# Reading the interface of a minibinder for a DUF177 protein

The target is a DUF177 domain-containing protein from Verrucomicrobiota, and the sequence shown may be just one domain of it.

Target sequence: MIKIHINQIPEGETLHLEGEMDPASLGLEEGGAQPLGLLSYTLDVGLSAGGLFATGTLAQKMKMTCVSCLQPFEYCLMVENFALQKELDGCELVDLTFEVREDIHLLLPMHPRCDLGGDKKCPVQFPQRVASSQEVSEARPVWAALDHIKL

Starting binder, a helical minibinder of 63 residues: MEELIREIRRELREYSPELARQFSAMVEVFEMRGMPMDEESIEMMFARTIMRHIRRLEEERHQ

Co-folded model of the target and the binder:
């Protein structure tokens, strides 16, 4: 749980926080990842426009199973540009745990491979590196979701 | 990149004015904190906005 007392936040500045939280509430096992140790966070928390914001980094070591070679491997998930904004509704205590969970799940690999970290090579190679995959990602980068909203 | 942010905001406003407001608030946080404003970062802002909207809708169903 990451809870912030609004009264601790200095006017016109940020409150710097470093700490660890229990990953039990992050639902990592539902995403195919076994947490190794605690989630580490480094946050700056502030107030702006009647709301609360927080920015920083999150780190969680985890154990996963490679979808290709089926071997277990360790991975450190880094959220380098964590950010949230919440409107305040008169509560003195604000809980950031759901936003942390959401960012972790956004970056959690759907099909983990043991070469994710770039420091080793998976013994099973797929032909995904052929030219056809480059053309399949064509037209738009990640903005393809925006096109489906338009039409 | 400012054109892309403006286009996303416009599209979100057509779907839901609240989503457009939430996306704009996230952009303001990135600007205020000097965080990256490249395409990948804008995608994360959009993804956060959508994910948090879905969570709010699910909470409303359970009231």
């Amino acid at each position: 749980m990451i809870k912030i007392h609004i009264n601790q936040i200095p006017e016109g500045e940020t409150l710097h926080l470093e700490g660890e939280m229990d990953p039990a509430s992050l639902g990592l096992e539902e995403g195919g990842a076994q947490p190794l140790g605690l989630l580490s966070y480094t946050l700056d928390v502030g107030l702006s426009a009647g709301g609360l914001f927080a920015t920083g980094t999150l780190a969680q070591k985890m154990k996963m199973t490679c979808v290709s070679c089926l071997q277990p491997f360790e991975y450190c998930l880094m959220v380098e540009n964590f950010a949230l904004q919440k409107e305040l509704d008169g509560c003195e205590l604000v809980d950031l745990t759901f936003e942390v969970r959401e960012d972790i799940h956004l970056l959690l690999p759907m099909h983990p491979r043991c070469d994710l970290g770039g420091d080793k090579k998976c013994p099973v190679q797929f032909p995904q590196r052929v030219a056809s995959s480059q053309e399949v990602s064509e037209a738009r980068p990640v903005w393809a979701a925006l096109d489906h909203i338009k039409l | 990149m400012e054109e892309l942010i403006r286009e996303i905001r416009r599209e979100l406003r057509e779907y839901s004015p609240e989503l457009a407001r939430q996306f704009s608030a996230m952009v303001e946080v990135f600007e205020m904190r000097g965080m990256p404003m490249d395409e990948e970062s804008i995608e994360m802002m959009f993804a956060r906005t959508i994910m948090r909207h879905i969570r709010r809708l699910e909470e409303e169903r359970h009231q």

The site spans a sheet and nearby helices. Binder helix 2 lies across the target's strands, around Phe53, Thr55, Ala83 and Gln85. Binder helix 3 meets the target's acidic Glu99, Glu102 and Asp103 and its hydrophobic Leu106, Val142 and Leu146.

All structures and outcomes here are computational predictions, and none has been tested experimentally. Each design is made from, and compared with, the best design so far.

## 1. E11R

Binder Glu11, in helix 1, has no steady contact with the target. With arginine there, the design ranks about the same. Arg11 rests against target Trp143 and Leu146, but this brings no evident gain, so the starting design is kept.

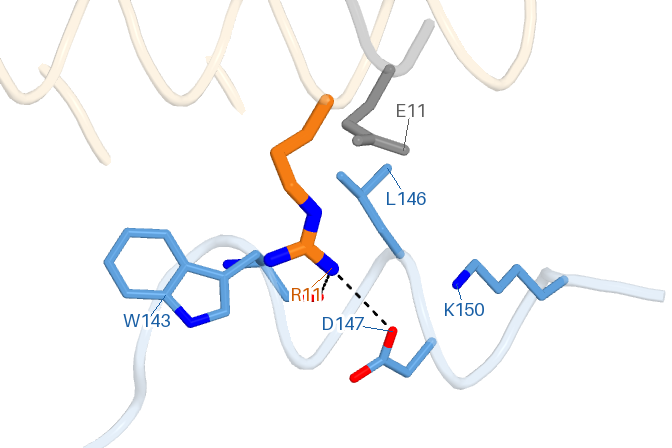
E11R near target Trp143 and Leu146, with the old side chain gray, the new one orange and target residues blue. These views use one predicted model apiece and draw its polar contacts as dashes; only those that persist from model to model count as bonds in the text.

## 2. E7Q/F46L

Binder Glu7 in helix 1 makes no lasting contact, while Phe46 in helix 3 lies against target Leu146. The ranking is essentially unchanged, and neither substitution is kept. Gln7 stays free and Leu46 meets target Trp143, suggesting that this patch can accept a smaller hydrophobic side chain.

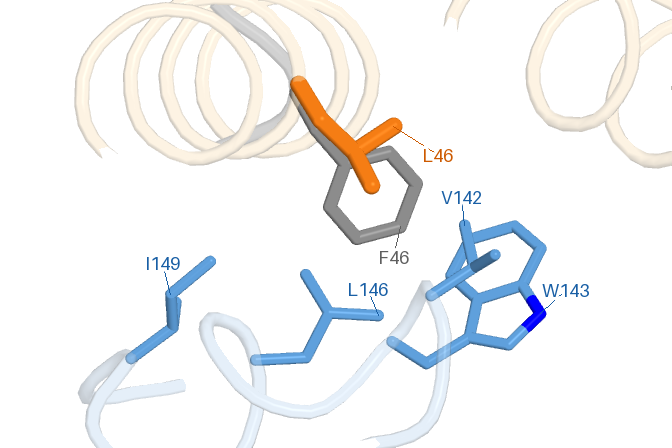
F46L with target Val142, Trp143 and Leu146.

## 3. L4F/E39L

Binder Leu4 has no regular target partner, and Glu39 in helix 3 only grazes target Pro141. This design ties with the start, which stays. Neither new side chain holds a contact, so the added hydrophobic surface probably goes unused.

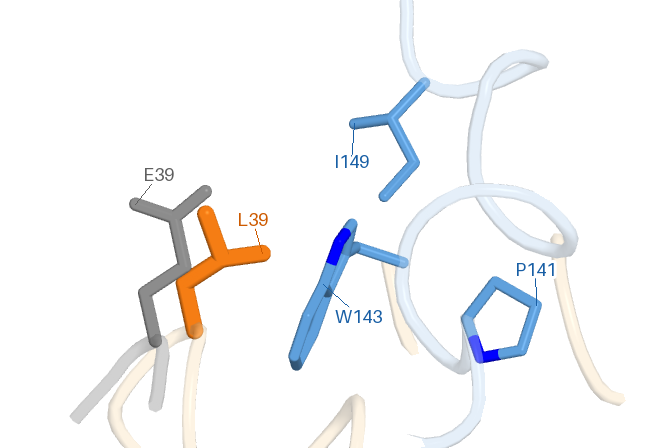
E39L with target Pro141 and Trp143.

## 4. A47D

Binder Ala47, in helix 3, sits against target Leu106. The aspartate design ranks worse and is dropped. The model cannot place it confidently, perhaps because a charge beside leucine is costly in this setting.

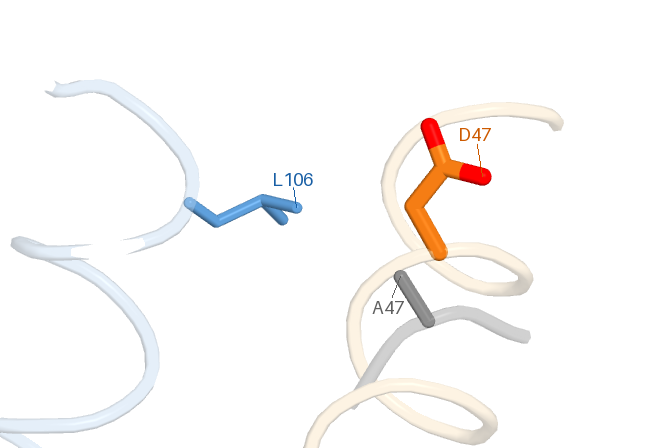
A47D beside target Leu106.

## 5. A25V

In helix 2, binder Ala25 touches target Gln85. Valine is inferior by the score, so alanine stays. Val25 still meets Gln85, but binder Arg48 shifts its backbone hydrogen bond from target Asn81 to Ala83, and binder Arg55 loses its salt bridge to target Glu102. The branched side chain may nudge the whole binder aside.

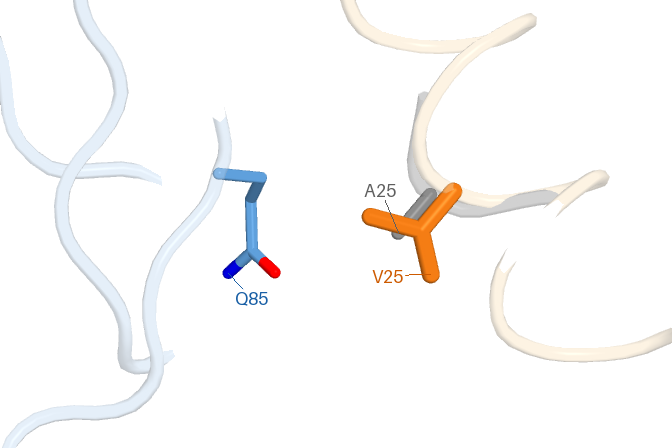
A25V beside target Gln85.

## 6. E43D

Binder Glu43, in helix 3, leans on target Val142. Shortening it leaves the ranking level, and the start is retained. Asp43 has no steady partner, which suggests that the original contact contributes little.

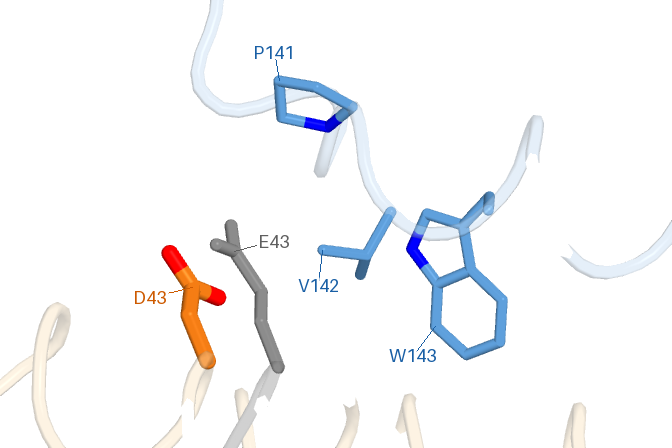
E43D with target Pro141, Val142 and Trp143.

## 7. A47G/M51A

Binder Ala47 and Met51 both touch target Leu106, and Met51 also reaches target Glu102. The design ranks worse and is set aside. Its placement is uncertain. Both substitutions remove nonpolar surface, and glycine can destabilize a helix, so either could be responsible.

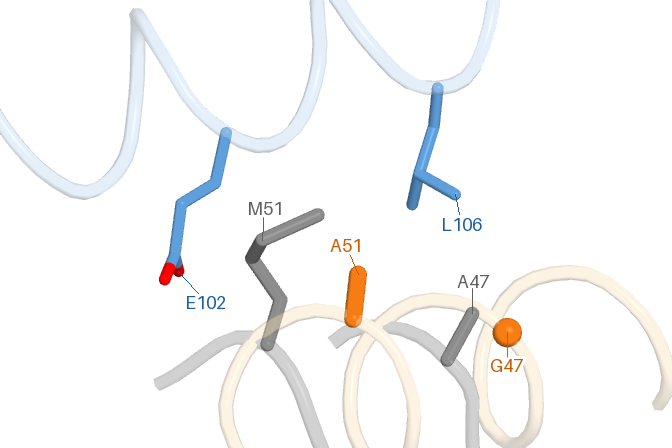
A47G/M51A with target Glu102 and Leu106.

## 8. R48S

Binder Arg48, in helix 3, forms a salt bridge with target Asp103 and a hydrogen bond to the backbone of target Asn81. Serine ranks far worse and is rejected. No reliable binding arrangement emerges, plausibly because serine has neither the reach nor the charge to link those partners.

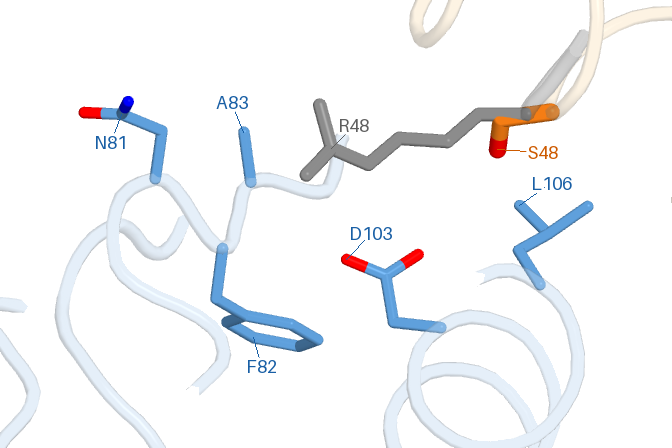
R48S, overlaid on the earlier design's pose, with target Asn81 and Asp103.

## 9. R52W

One helical turn along, binder Arg52 only brushes target Gln85, Glu99 and Glu102. The tryptophan design is far inferior by the score, so arginine remains. The model finds no convincing placement. A bulky, neutral ring may fit this acidic region poorly, even though the arginine's contacts look slight.

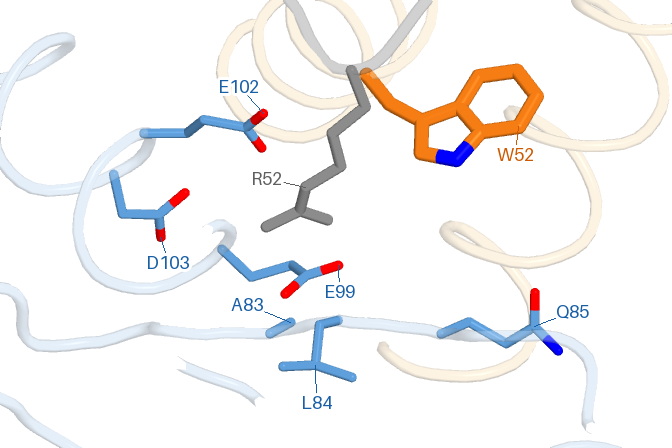
R52W, overlaid on the earlier design's pose, with target Gln85, Glu99 and Glu102.

## 10. S24E

Binder Ser24, in helix 2, makes no steady target contact. With glutamate, the design ranks far better and becomes the best design so far.

Glu24 has no target partner either, but the interface shifts. Binder Glu11 gains target Trp143, Arg52 gains target Phe98, and Met51 trades target Glu102 and Leu106 for His148. Glutamate favors helices more than serine does and may steady helix 2, though the contacts do not explain so large a gain.

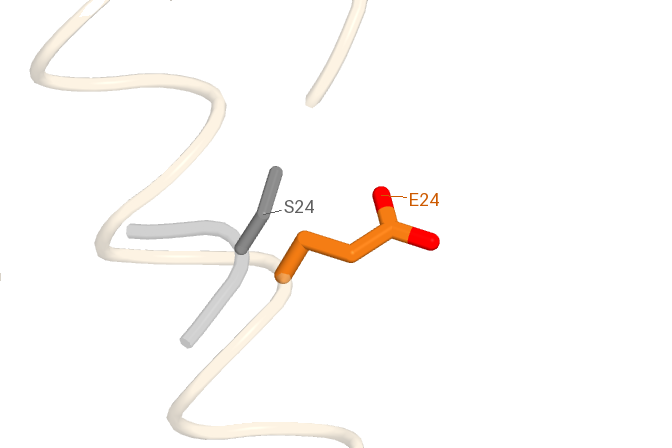
S24E, with no target residue near enough to be drawn.

## 11. E43L

Binder Glu43 rests on target Val142. Leucine ranks worse and is not carried forward. Leu43 meets target Ala145 instead, while binder Ile50 loses target Ile149 and binder Glu18 comes close to the like-charged target Glu87. These changes may outweigh the new hydrophobic contact.

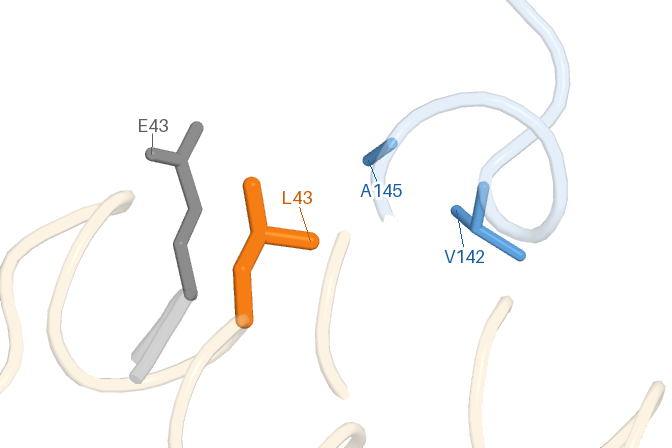
E43L with target Val142 and Ala145.

## 12. A47D

Binder Ala47, the neighbor of target Leu106, now becomes aspartate in the design carrying Glu24. The result ranks far worse and is discarded. Asp47 lies against Leu106, while binder Arg48 loses its hydrogen bond to target Asn81 and Met44 loses target Leu107. With the surrounding side chains unchanged, the charge seems hard to accommodate.

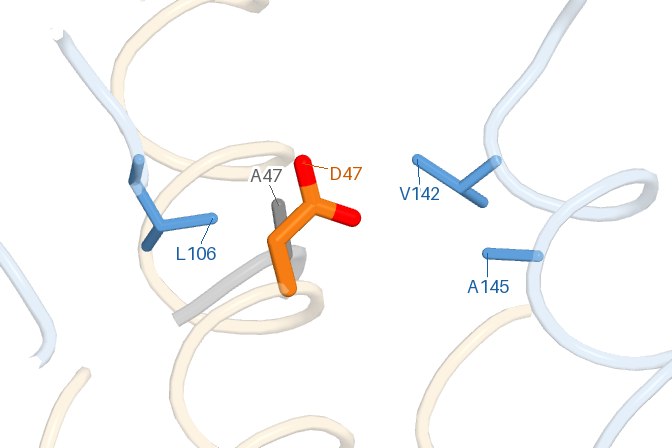
A47D with target Leu106, Val142 and Ala145.

## 13. F30Y/E59W

Binder Phe30 in helix 2 covers target Asn81 and Ala83, and Glu59 in helix 3 touches target Phe98. This pair is inferior by the score and is left behind. Tyr30 keeps only Ala83, and Trp59 finds no steady partner. Either loss could account for the decline.

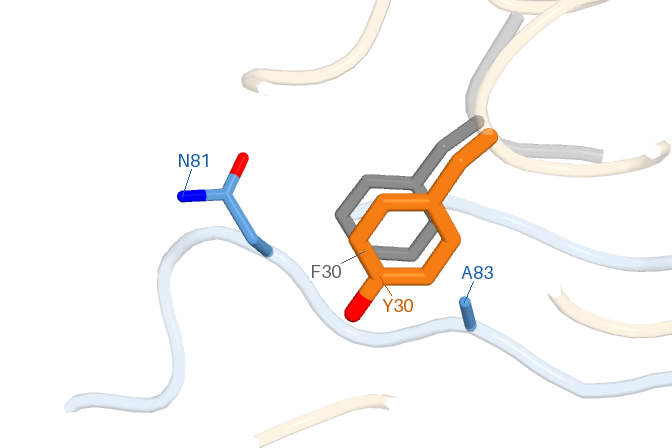
F30Y with target Asn81 and Ala83.

## 14. F46A/A47D

Binder Phe46 lies against target Val142 and Leu146, and Ala47 against target Leu106. The design ranks better, making it the best design so far.

Ala46 just skims target Trp143, and Asp47 touches Leu106 and Val142. Elsewhere, binder Leu12 gains Trp143, Leu19 gains Leu146, and Glu11 forms a salt bridge with target Arg140. Only F46A separates this from design 12, so it makes the difference when Asp47 is present. Removing the ring probably lets the target's helix settle closer to binder helix 1. F46A by itself remains untested.

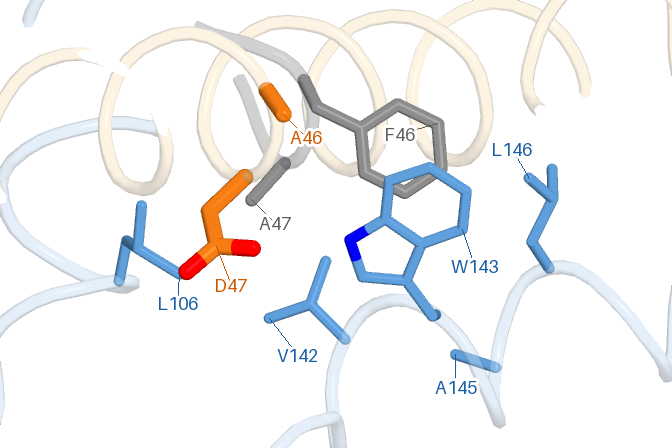
F46A/A47D with target Leu106, Val142, Trp143 and Leu146.

## 15. V29F/F30R

On the target's sheet, binder Val29 touches Gln85, while binder Phe30 touches Asn81 and Ala83. The design ranks far worse, so both original residues stay. Its position on the target is unresolved. Crowding at 29, a charge replacing the ring at 30, or both could be the cause.

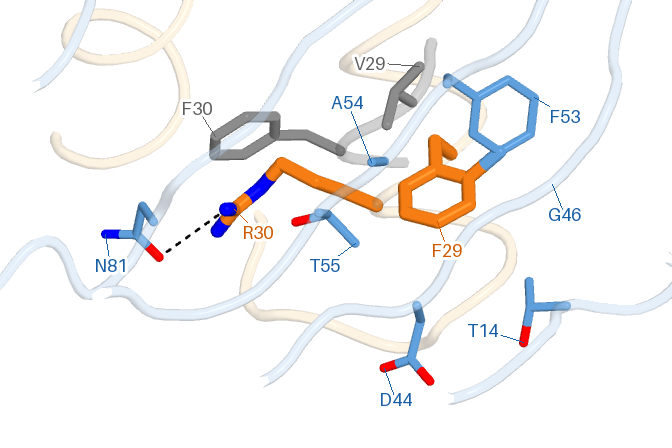
V29F/F30R with target Phe53, Thr55 and Asn81.

## 16. Y15L/R33S

Binder Tyr15 in helix 1 contacts target Leu146 and hydrogen-bonds to target Asp147. Binder Arg33 in helix 2 pairs with target Asp44, lies on Phe53 and hydrogen-bonds to Thr55. Replacing both gives a far inferior design, which is dropped. It has no dependable placement. Leucine lacks the hydroxyl and serine lacks the charge and reach, but their effects cannot be separated here.

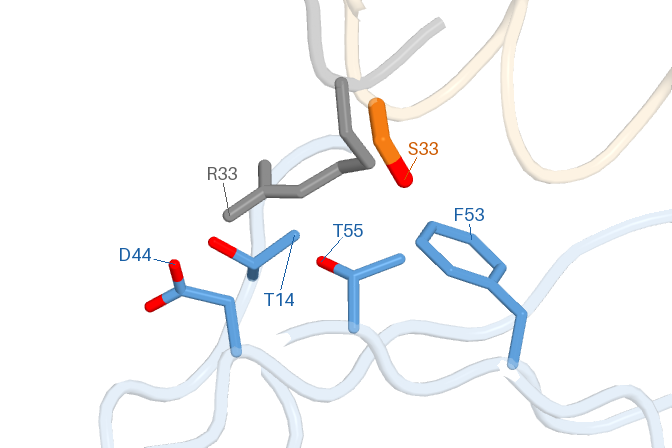
R33S with target Asp44, Phe53 and Thr55.

## 17. Y15E

This time binder Tyr15, the partner of target Leu146 and Asp147, changes alone. Glutamate ranks far worse, and tyrosine is retained. Glu15 touches target Leu146, Ile149 and Leu151 but loses the Asp147 hydrogen bond. The contacts that binder Glu11, Leu12 and Leu19 gained in design 14 also disappear. Tyrosine likely anchors this region, whereas glutamate brings a negative charge toward hydrophobic and acidic neighbors.

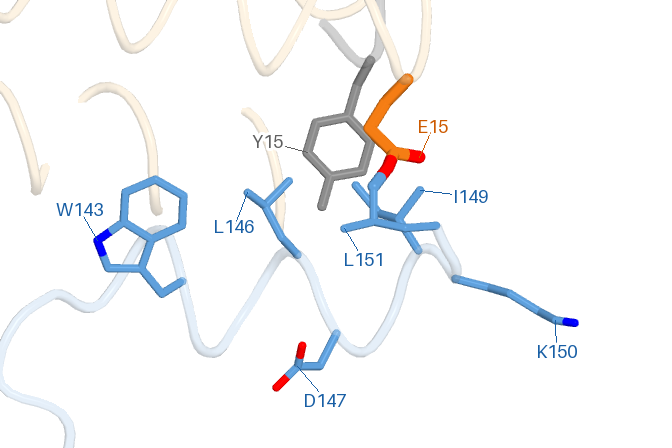
Y15E with target Leu146, Asp147, Ile149 and Leu151.

## 18. A25S/R48W

Binder Ala25 touches target Gln85. Binder Arg48 bridges to target Asp103 and hydrogen-bonds to the backbone of target Glu80 and Asn81. By the score this design is far inferior, and it is not kept. The model cannot settle on a complex. Design 8 makes the loss of arginine the likelier cause, although A25S may contribute.

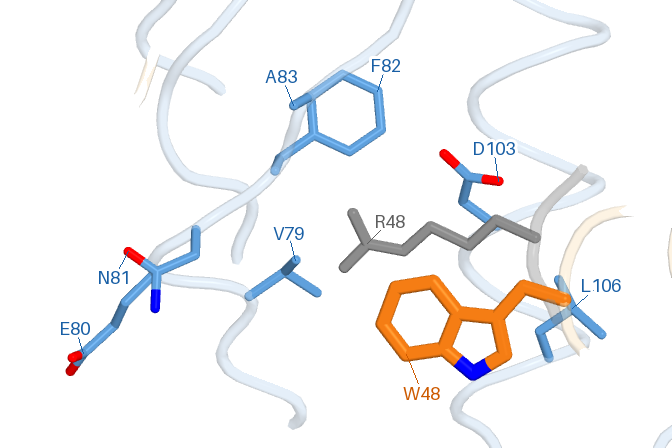
R48W with target Glu80, Asn81 and Asp103.

## 19. E11Q/D47N

Binder Glu11 forms a salt bridge with target Arg140 and touches target Trp143, while binder Asp47 lies against target Leu106 and Val142. The design ranks better, and both substitutions are kept. Gln11 retains Trp143 without the salt bridge, and Asn47 retains Val142. Neutral amides may suit these nonpolar neighbors better than acids do, but neither substitution is tested alone.

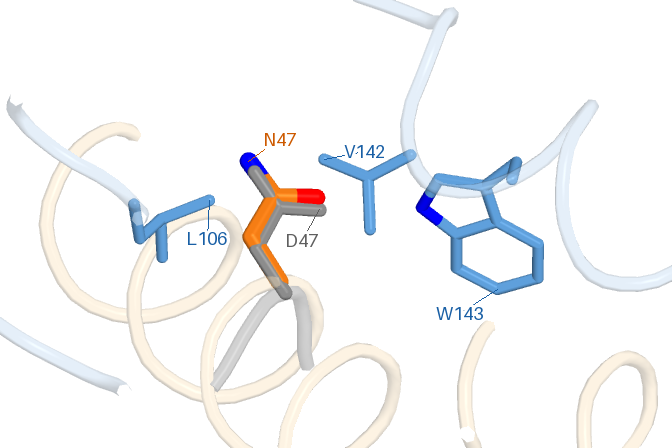
D47N with target Leu106, Val142 and Trp143.

## What this target wants from a binder

Design 19 is the best overall. It carries E11Q/S24E/F46A/A47N, ranks far better than the start and has a confidently predicted interface.

Final binder sequence: MEELIREIRRQLREYSPELARQFEAMVEVFEMRGMPMDEESIEMMANRTIMRHIRRLEEERHQ

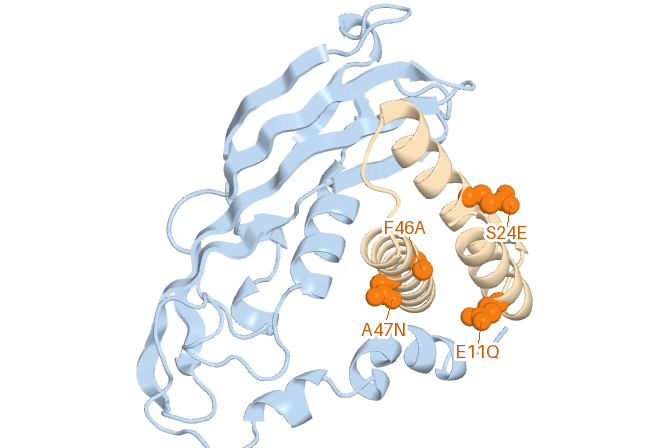
The final complex, with the target pale blue, the binder pale orange and side chains that differ from the start as orange spheres.

The predictions favor arginines facing the target's acidic groups. Binder Arg48 links target Asp103 to the Glu80–Asn81 backbone, and binder Arg52 also pairs with Asp103 in the final model. Replacing either is heavily penalized. Binder Arg55 and Arg33 pair with target Glu102 and Asp44, though neither is tested alone.

Around target Val142, Trp143 and Leu146, the models favor hydrophobic packing from binder Ile8, Leu12, Leu19, Ile50 and Ile54, with Tyr15 adding a hydrogen bond to target Asp147. The best combination has a small residue at binder position 46, neutral amides at 11 and 47, and glutamate at 24, away from the interface. On the target's sheet, it keeps binder Val29 and Phe30.

The predictions argue against valine at 25, leucine at 43, glutamate at 15, and aspartate at 47 while Phe46 remains. That last case shows why a substitution has to be judged together with its neighbors.